# Tuning a minibinder against a Glycomyces DUF4440 protein

The target is a DUF4440 domain-containing protein from Glycomyces, and the sequence used here may be just one domain of it.

Target sequence: MSIQSEVQAVAEVFTRALLANDAARIAEHFTDDWVYVGPDGMVAKADLIEWIATGRLAHHAMEAPGPEHTVTTRDALLVTCRRTSTGAWEGDPYTADEWITDLWIRSGDTWKCAFSQKTPA

The site lies mostly on the target's strands and loops. It mixes aromatic and greasy residues (Tyr36, Trp51, Leu57, Trp89, Tyr94) with acidic ones (Asp40, Glu90, Asp92, Glu98) and the basic Arg56 and Lys118. The binder is a helical miniprotein of 93 residues.

Starting binder: MSRRERRERRRRRRIREVIRELRRLLREYERSDDPEERRRIAAEIRRLLRELLRLARAPPDEHGAFSEFLESPDSDMDPSLIRRFLRRVERRL

Predicted structure:
């Protein structure tokens, strides 16, 4: 199986965990020091996981309407795609349409996301 | 025009109104040297920003970026962060 196919399989499991709002499973897919960077700054792993665990953030739907762009090395894969999503923040519905870039790094026999960046589409 | 379309037009109109008012309040805040006046203006900015986040259907990172400011009356305001958010909401209209 290619590195790209391995990461794709892990990313699919991760997406299902997001849609299930399973904070423990989601946390397993991140490195300990993962952050994501958006237009307003950084969100730390601990904050994101707490939002999901307490129900402050709920994911409802996610789609990737276009192709992925990847940059591949032996031990890392950078994946960029457009993603649309819906969910709720403290019960208020939201939508997002973003370009998302994730860095996946090899971690034992699997892959973990070490960094994410979002820009509005 | 359907009921859904009329509601959406009212939502977008309200968003524009809130953005205009937030810009006015930010300018007033930046001109003021009076701590009590600044606290009153900041409280109004918090109120309108909460409304805007809801109206704009803001995603989690936008809510998270303002959470300390919105929840803590003594927290510092970042006018440039708010202005960047206003521009993003406008582009989505």
């Amino acid at each position: 199986m290619s590195i790209q196919s391995e990461v794709q399989a892990v990313a699919e499991v991760f997406t299902r965990a997001l849609l299930a709002n399973d904070a423990a499973r989601i946390a397993e897919h991140f490195t300990d020091d993962w952050v994501y960077v958006g237009p307003d700054g950084m969100v730390a792993k601990a904050d994101l996981i707490e939002w999901i665990a307490t129900g402050r953030l709920a994911h409802h739907a996610m789609e990737a309407p276009g192709p992925e762009h990847t940059v591949t090395t032996r031990d890392a894969l950078l994946v960029t795609c457009r993603r649309t999503s819906t969910g709720a923040w403290e019960g208020d519905p939201y939508t997002a349409d973003e370009w998302i870039t994730d860095l996946w790094i090899r971690s034992g026999d699997t892959w973990k996301c070490a960094f994410s960046q979002k820009t509005p589409a | 025009m359907s009921r859904r379309e009329r509601r959406e037009r009212r939502r977008r109109r309200r968003i524009r109104e809130v953005i205009r008012e937030l810009r006015r309040l930010l300018r007033e805040y930046e001109r003021s040297d009076d701590p009590e006046e600044r606290r009153r203006i900041a409280a109004e900015i918090r109120r309108l920003l909460r409304e805007l986040l809801r109206l704009a259907r803001a995603p989690p990172d936008e809510h998270g970026a303002f959470s300390e400011f919105l929840e803590s009356p003594d927290s510092d305001m970042d006018p440039s962060l708010i202005r960047r958010f206003l521009r993003r909401v406008e582009r989505r209209l």

All structures here are models, and every effect on binding is computed from them rather than measured. A script picks the mutations, always in the binder. Each mutant is built on and compared with the best design so far, called the working design.

## 1. Arg57→Gln

The binder receives Arg57→Gln, and the predicted outcome for binding is essentially no change. This loop arginine only grazes the target's Pro93, Tyr94 and Thr95, while glutamine settles against Tyr94. The positive charge appears dispensable, but the closer contact brings no clear benefit, so arginine stays.

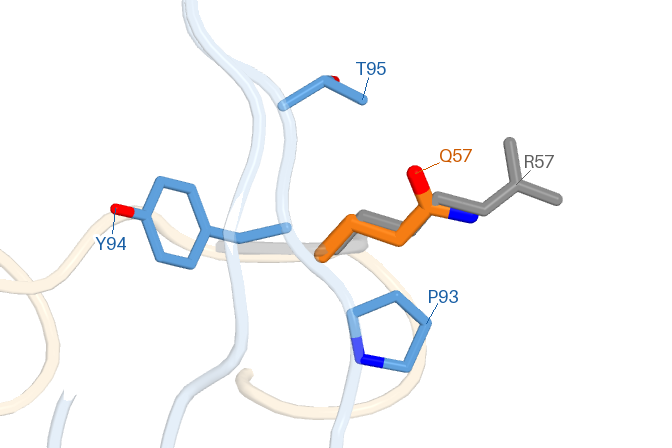
Arg57→Gln beside the target's Pro93, Tyr94 and Thr95, with the old side chain in gray, the new one in orange and target residues in blue. Each close-up shows one of several predicted models, with close polar atoms joined by dashes; some don't hold up in repeat predictions, and the text doesn't count them.

## 2. Glu71→Lys

The modelled effect of Glu71→Lys on binding is detrimental. Glu71, in the binder's third helix, forms a salt bridge with the target's Arg56, though it also sits near the like-charged Glu90. Lysine makes no lasting contact with the target. Reversing the charge probably trades attraction to Arg56 for repulsion.

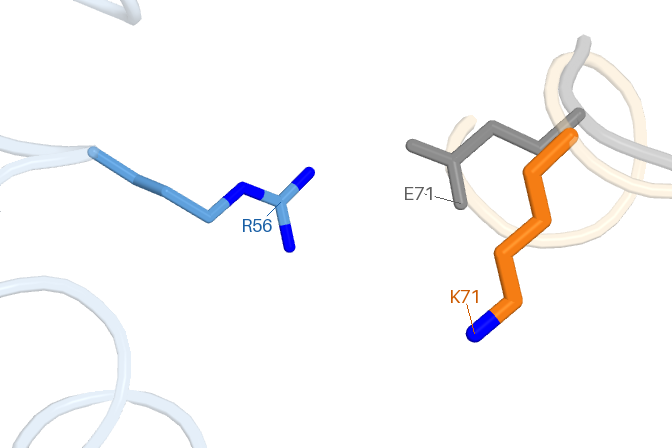
Glu71→Lys with the target's Arg56.

## 3. Arg57→Thr

Compared with the working design, the binder carrying Arg57→Thr shows a large loss of predicted affinity. Arginine brushes the target's strand from Pro93 to Thr95, but with threonine the binder cannot be placed reliably at all. Since glutamine is tolerated, the trouble may be threonine's short side chain, which branches right beside the backbone.

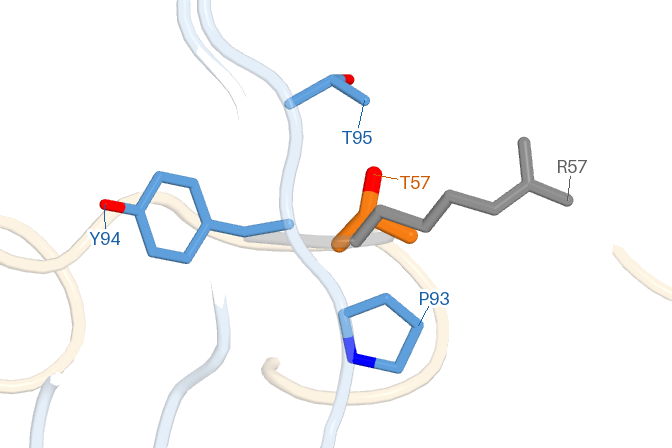
Arg57→Thr with the target's Pro93, Tyr94 and Thr95.

## 4. Arg84→Ile

With Arg84→Ile, the computed outcome is a steep decline in binding. Arg84, in the fourth helix, has no persistent contact with the target, yet the mutant yields no trustworthy binding arrangement. The contacts do not explain this. Arginine may support the binder's own fold or help attract it to the acidic site.

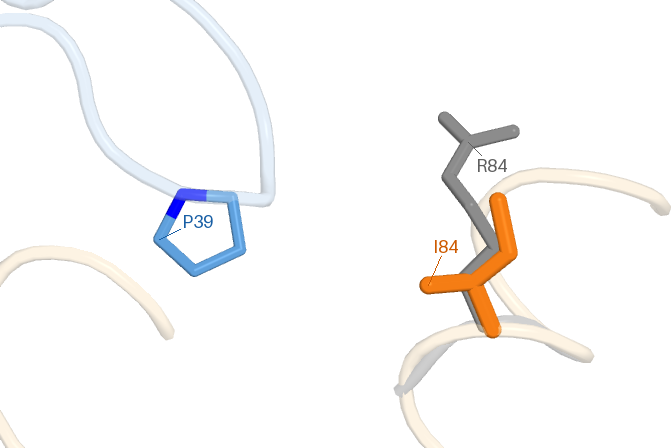
Arg84→Ile with the target's Pro39.

## 5. Gly64→Val

The predicted effect of Gly64→Val is favorable. Glycine, in the third helix, hardly reaches the target's Trp51 and Trp89, whereas valine rests against both. A greasy side chain plausibly fills the space beside these rings, and replacing flexible glycine may also steady the helix.

Elsewhere, the binder's Glu62 is no longer close to the target's Asp40, which removes a possible repulsion. The gain comes despite the loss of His63's hydrogen bond to the target's Trp89 and Glu71's salt bridge to its Arg56. This mutant becomes the working design.

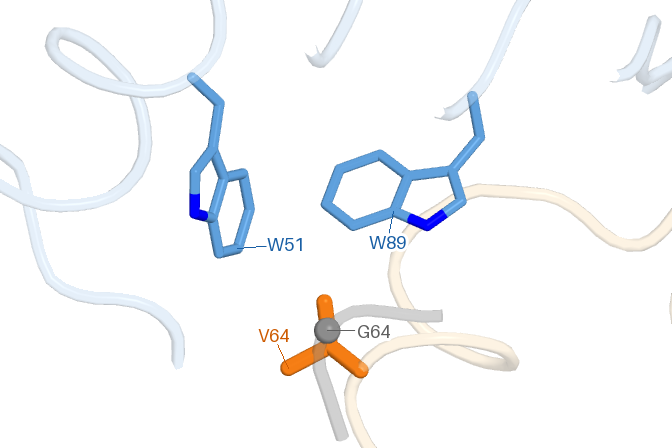
Gly64→Val with the target's Trp51 and Trp89.

## 6. Arg12→Lys

The binder carrying Arg12→Lys shows about the same predicted affinity as the working design. Neither residue engages the target from this spot in the first helix, and the swap preserves the positive charge. Arginine stays.

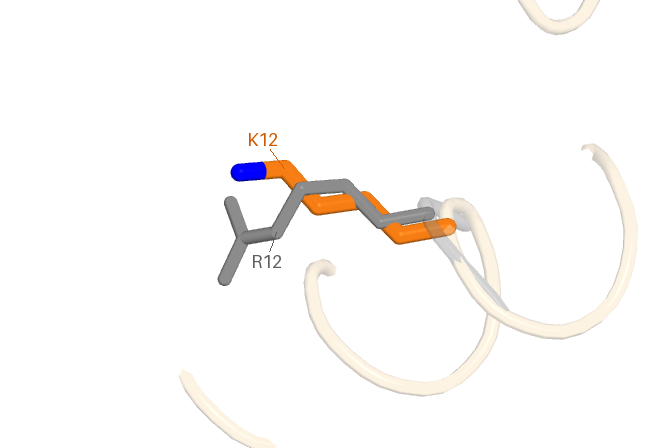
Arg12→Lys, with no target residue near enough to draw.

## 7. Arg54→Tyr

The next change is Arg54→Tyr, and modelled binding holds level. Arg54, in the second helix, leans on the target's Asp92 without forming a salt bridge, and tyrosine does likewise. That suggests the arginine's charge contributes little here. The mutation is not kept.

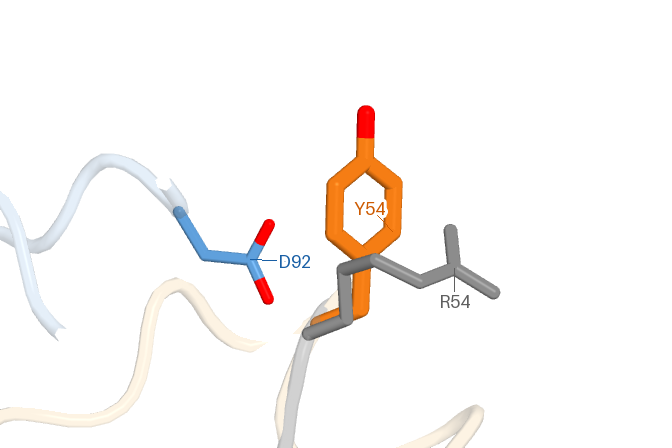
Arg54→Tyr with the target's Asp92.

## 8. Arg57→Asn

The computed effect of Arg57→Asn is unfavorable. In the current working design, Arg57 lies against the target's Tyr94, and its backbone forms a hydrogen bond with the backbone of Thr95. Asparagine keeps both, so the contacts alone do not account for the decline. Together with the glutamine and threonine results, it hints that this loop position prefers a longer side chain.

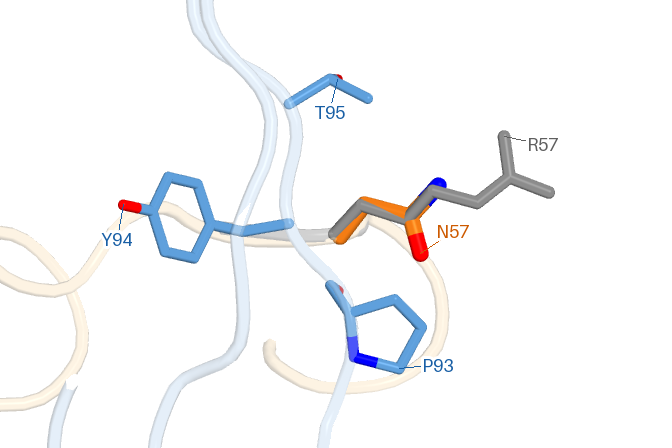
Arg57→Asn with the target's Pro93, Tyr94 and Thr95.

## 9. Glu62→Leu

Relative to the working design, the Glu62→Leu mutant loses predicted affinity. Glu62, in the third helix, only skims the target's Asp40, while leucine presses against it. Meanwhile the binder's Pro59 comes away from the target's Ala96, and its Ala65 from Asp40. The binder's Asp61 also moves away from the target's Glu98.

Easing that repulsion is evidently not enough. Leucine may be a poor neighbor for a carboxylate that prefers water, and may nudge the helix out of place.

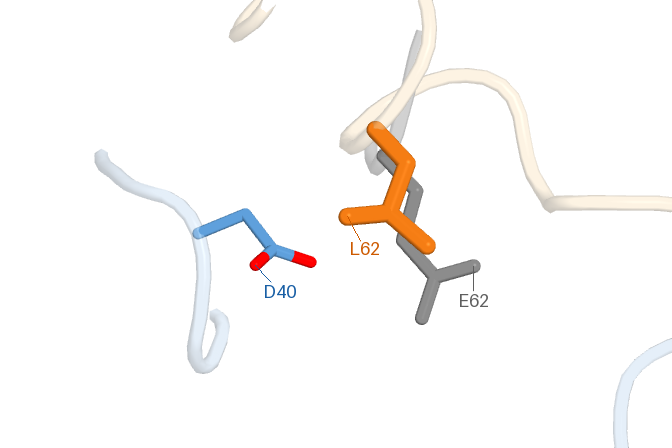
Glu62→Leu with the target's Asp40.

## 10. Arg54→His

Arg54→His is introduced, and the expected outcome for binding is no real change. Where arginine simply rests on the target's Asp92, histidine forms a hydrogen bond to it. Such a bond may be worth little if water can satisfy the same groups. The working design is unchanged.

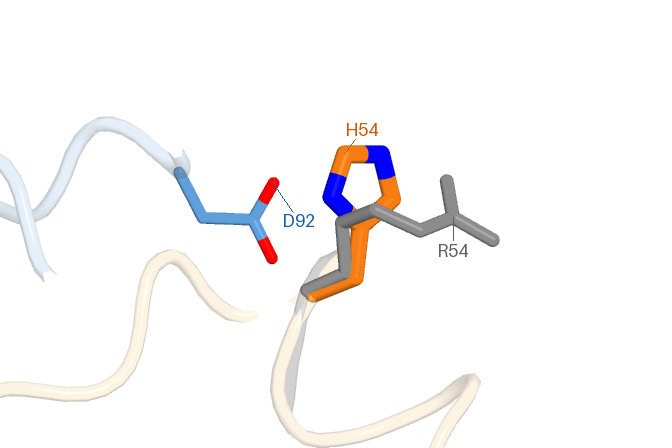
Arg54→His with the target's Asp92.

## 11. Arg54→Val

The effect of Arg54→Val on predicted binding is beneficial. Valine makes only glancing contact with the target's Asp92, less than arginine does, so no new interaction explains the gain. Arginine, tyrosine and histidine are all larger and perform alike, which suggests a compact side chain may let the nearby loop sit more comfortably. Val54 joins Val64 in the working design.

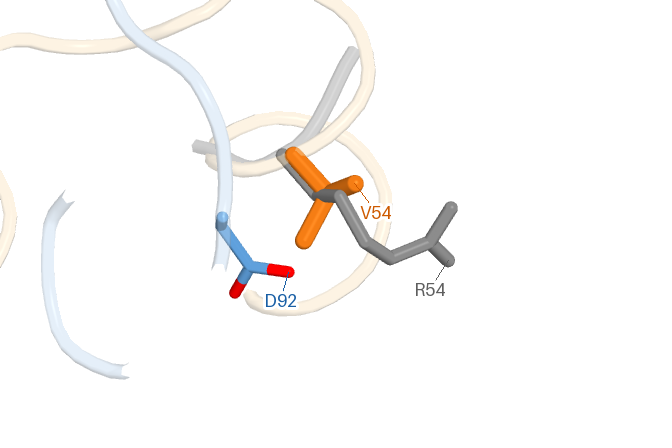
Arg54→Val with the target's Asp92.

## 12. Ala58→Glu

Against the working design, the binder carrying Ala58→Glu shows a large drop in computed affinity. Both side chains at this loop position only just reach the target's Tyr94. The binder's Pro59 gains contact with Tyr94, but its Glu62 ends up near the target's like-charged Asp40. A shifted loop and extra negative charge at an acidic site could both contribute, though neither clearly explains so big a drop.

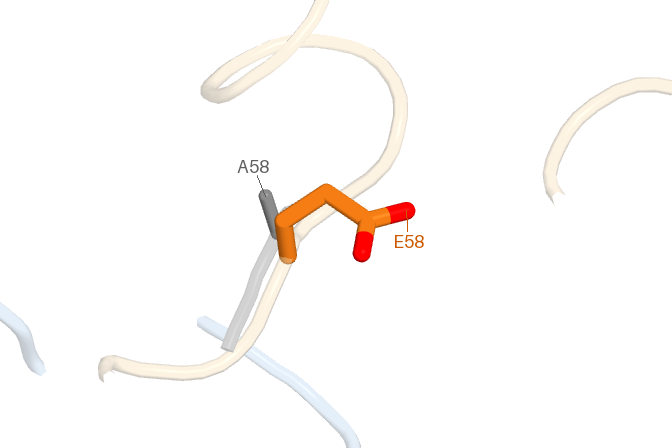
Ala58→Glu, with no target residue near enough to draw.

## 13. Pro59→Val

With Pro59→Val, the predicted outcome is about the same binding. This loop proline lightly touches the target's Tyr94, Thr95 and Ala96, and valine sits more firmly on Ala96. Both are compact and nonpolar, so the rigid proline ring appears optional. Proline is retained.

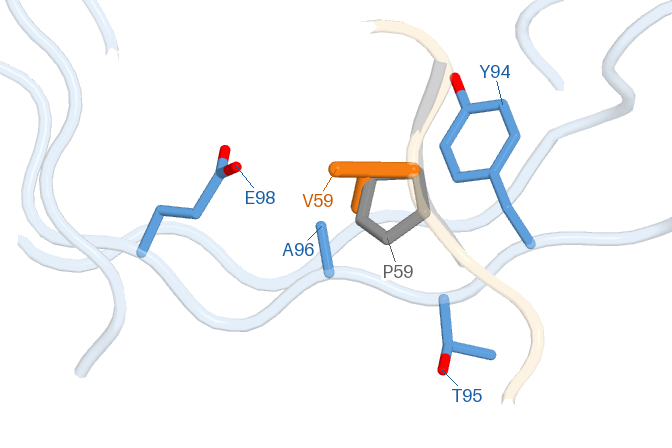
Pro59→Val with the target's Tyr94, Thr95, Ala96 and Glu98.

## 14. Val64→Leu

The modelled effect of Val64→Leu is neutral. Leucine contacts the target's Trp51 and Trp89 just as valine does, and the binder's Arg88 picks up a contact with the target's Pro120. The tryptophans seem to accept either greasy side chain, with no reward for extra size. Valine stays.

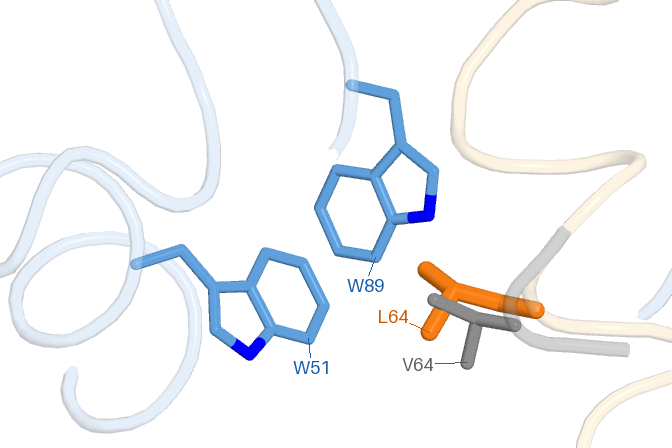
Val64→Leu with the target's Trp51 and Trp89.

## 15. Arg57→Ile and Ala65→Leu

The binder carrying both Arg57→Ile and Ala65→Leu shows a severe loss of predicted affinity. In the working design, Arg57 lies along the target's Tyr94 and Thr95, and Ala65, in the third helix, sits against its Asp40. The mutant has no dependable placement on the target. Isoleucine branches beside the backbone as threonine does, and leucine could crowd Asp40, but the blame cannot be assigned to either alone.

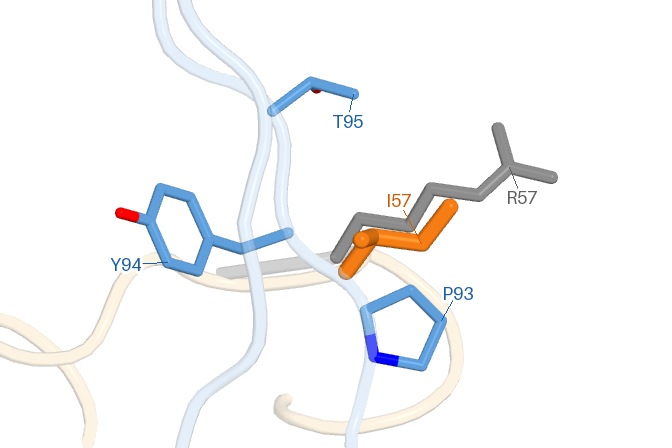
Arg57→Ile, with the mutant laid onto the earlier design's pose, beside the target's Pro93, Tyr94 and Thr95.

## 16. Ser67→Glu and Ser80→Gly

The binder receives Ser67→Glu and Ser80→Gly, and the computed outcome is an improvement. Neither serine holds a contact with the target. Glu67, in the third helix, forms a salt bridge with the target's Arg56, although it also lies near Glu90. Gly80, in the fourth helix, stays out of contact.

Arg56 thus regains an acidic partner, the role Glu71 plays in the starting binder. That is a plausible source of the gain, but neither mutation is tested alone. Both enter the working design.

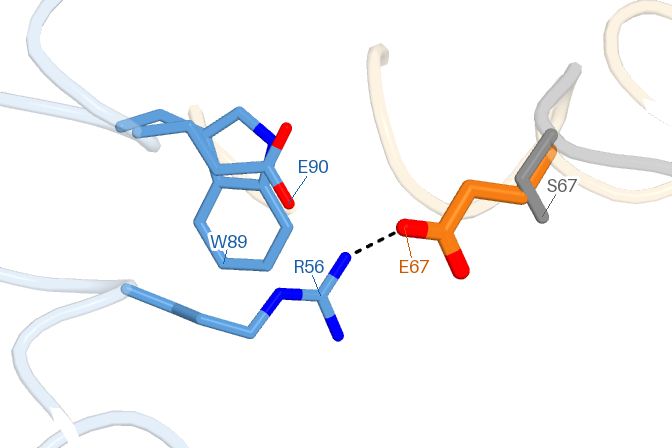
Ser67→Glu with the target's Arg56, Trp89 and Glu90.

## 17. His63→Tyr

The predicted effect of His63→Tyr is detrimental. Both rings rest on the target's Trp89 from the third helix, but with tyrosine the binder's Pro59 loses its contact with the target's Ala96. The larger ring may shift the neighboring loop, so histidine stays.

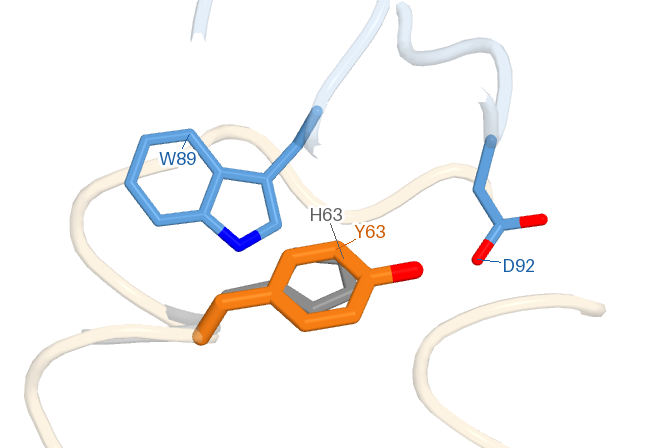
His63→Tyr with the target's Trp89 and Asp92.

## The best design

Mutant 16 is the best overall, carrying Arg54→Val, Gly64→Val, Ser67→Glu and Ser80→Gly. Its predicted binding is far better than the starting binder's, and its interface is modelled with confidence.

Final binder: MSRRERRERRRRRRIREVIRELRRLLREYERSDDPEERRRIAAEIRRLLRELLVLARAPPDEHVAFEEFLESPDSDMDPGLIRRFLRRVERRL

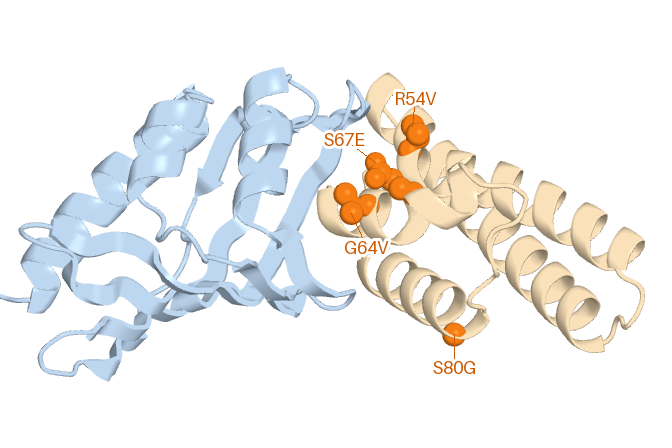
The final complex, with the target in pale blue, the binder in pale orange and the side chains that differ from the start as orange spheres.

## What this target wants

The predictions favor a nonpolar center on the binder's third helix. Position 64 does well with valine or leucine against the target's Trp51 and Trp89. Beside it, His63 rests on Trp89, and Pro60 meets Leu57, Trp89 and Tyr94.

Around that center, the models pair up charges. The binder's Glu67 bridges to the target's Arg56, and its Arg88 to Asp40, which Ala65 and Leu81 also touch. The binder's Asp61 forms a salt bridge with the target's Lys118 and a hydrogen bond with Tyr36. Pro60, Asp61, Leu81 and Arg88 are never mutated, so their value is inferred from structure alone.

Along the target's stretch from Asp92 to Ala96, the predictions favor compact valine at binder position 54, a long arginine or glutamine at 57, alanine at 58, and proline or valine at 59.

They argue against threonine or asparagine at 57, glutamate at 58, leucine at 62, tyrosine at 63, lysine at 71, and isoleucine at 57 combined with leucine at 65. They also favor keeping Arg84 over isoleucine, even though it makes no lasting contact with the target.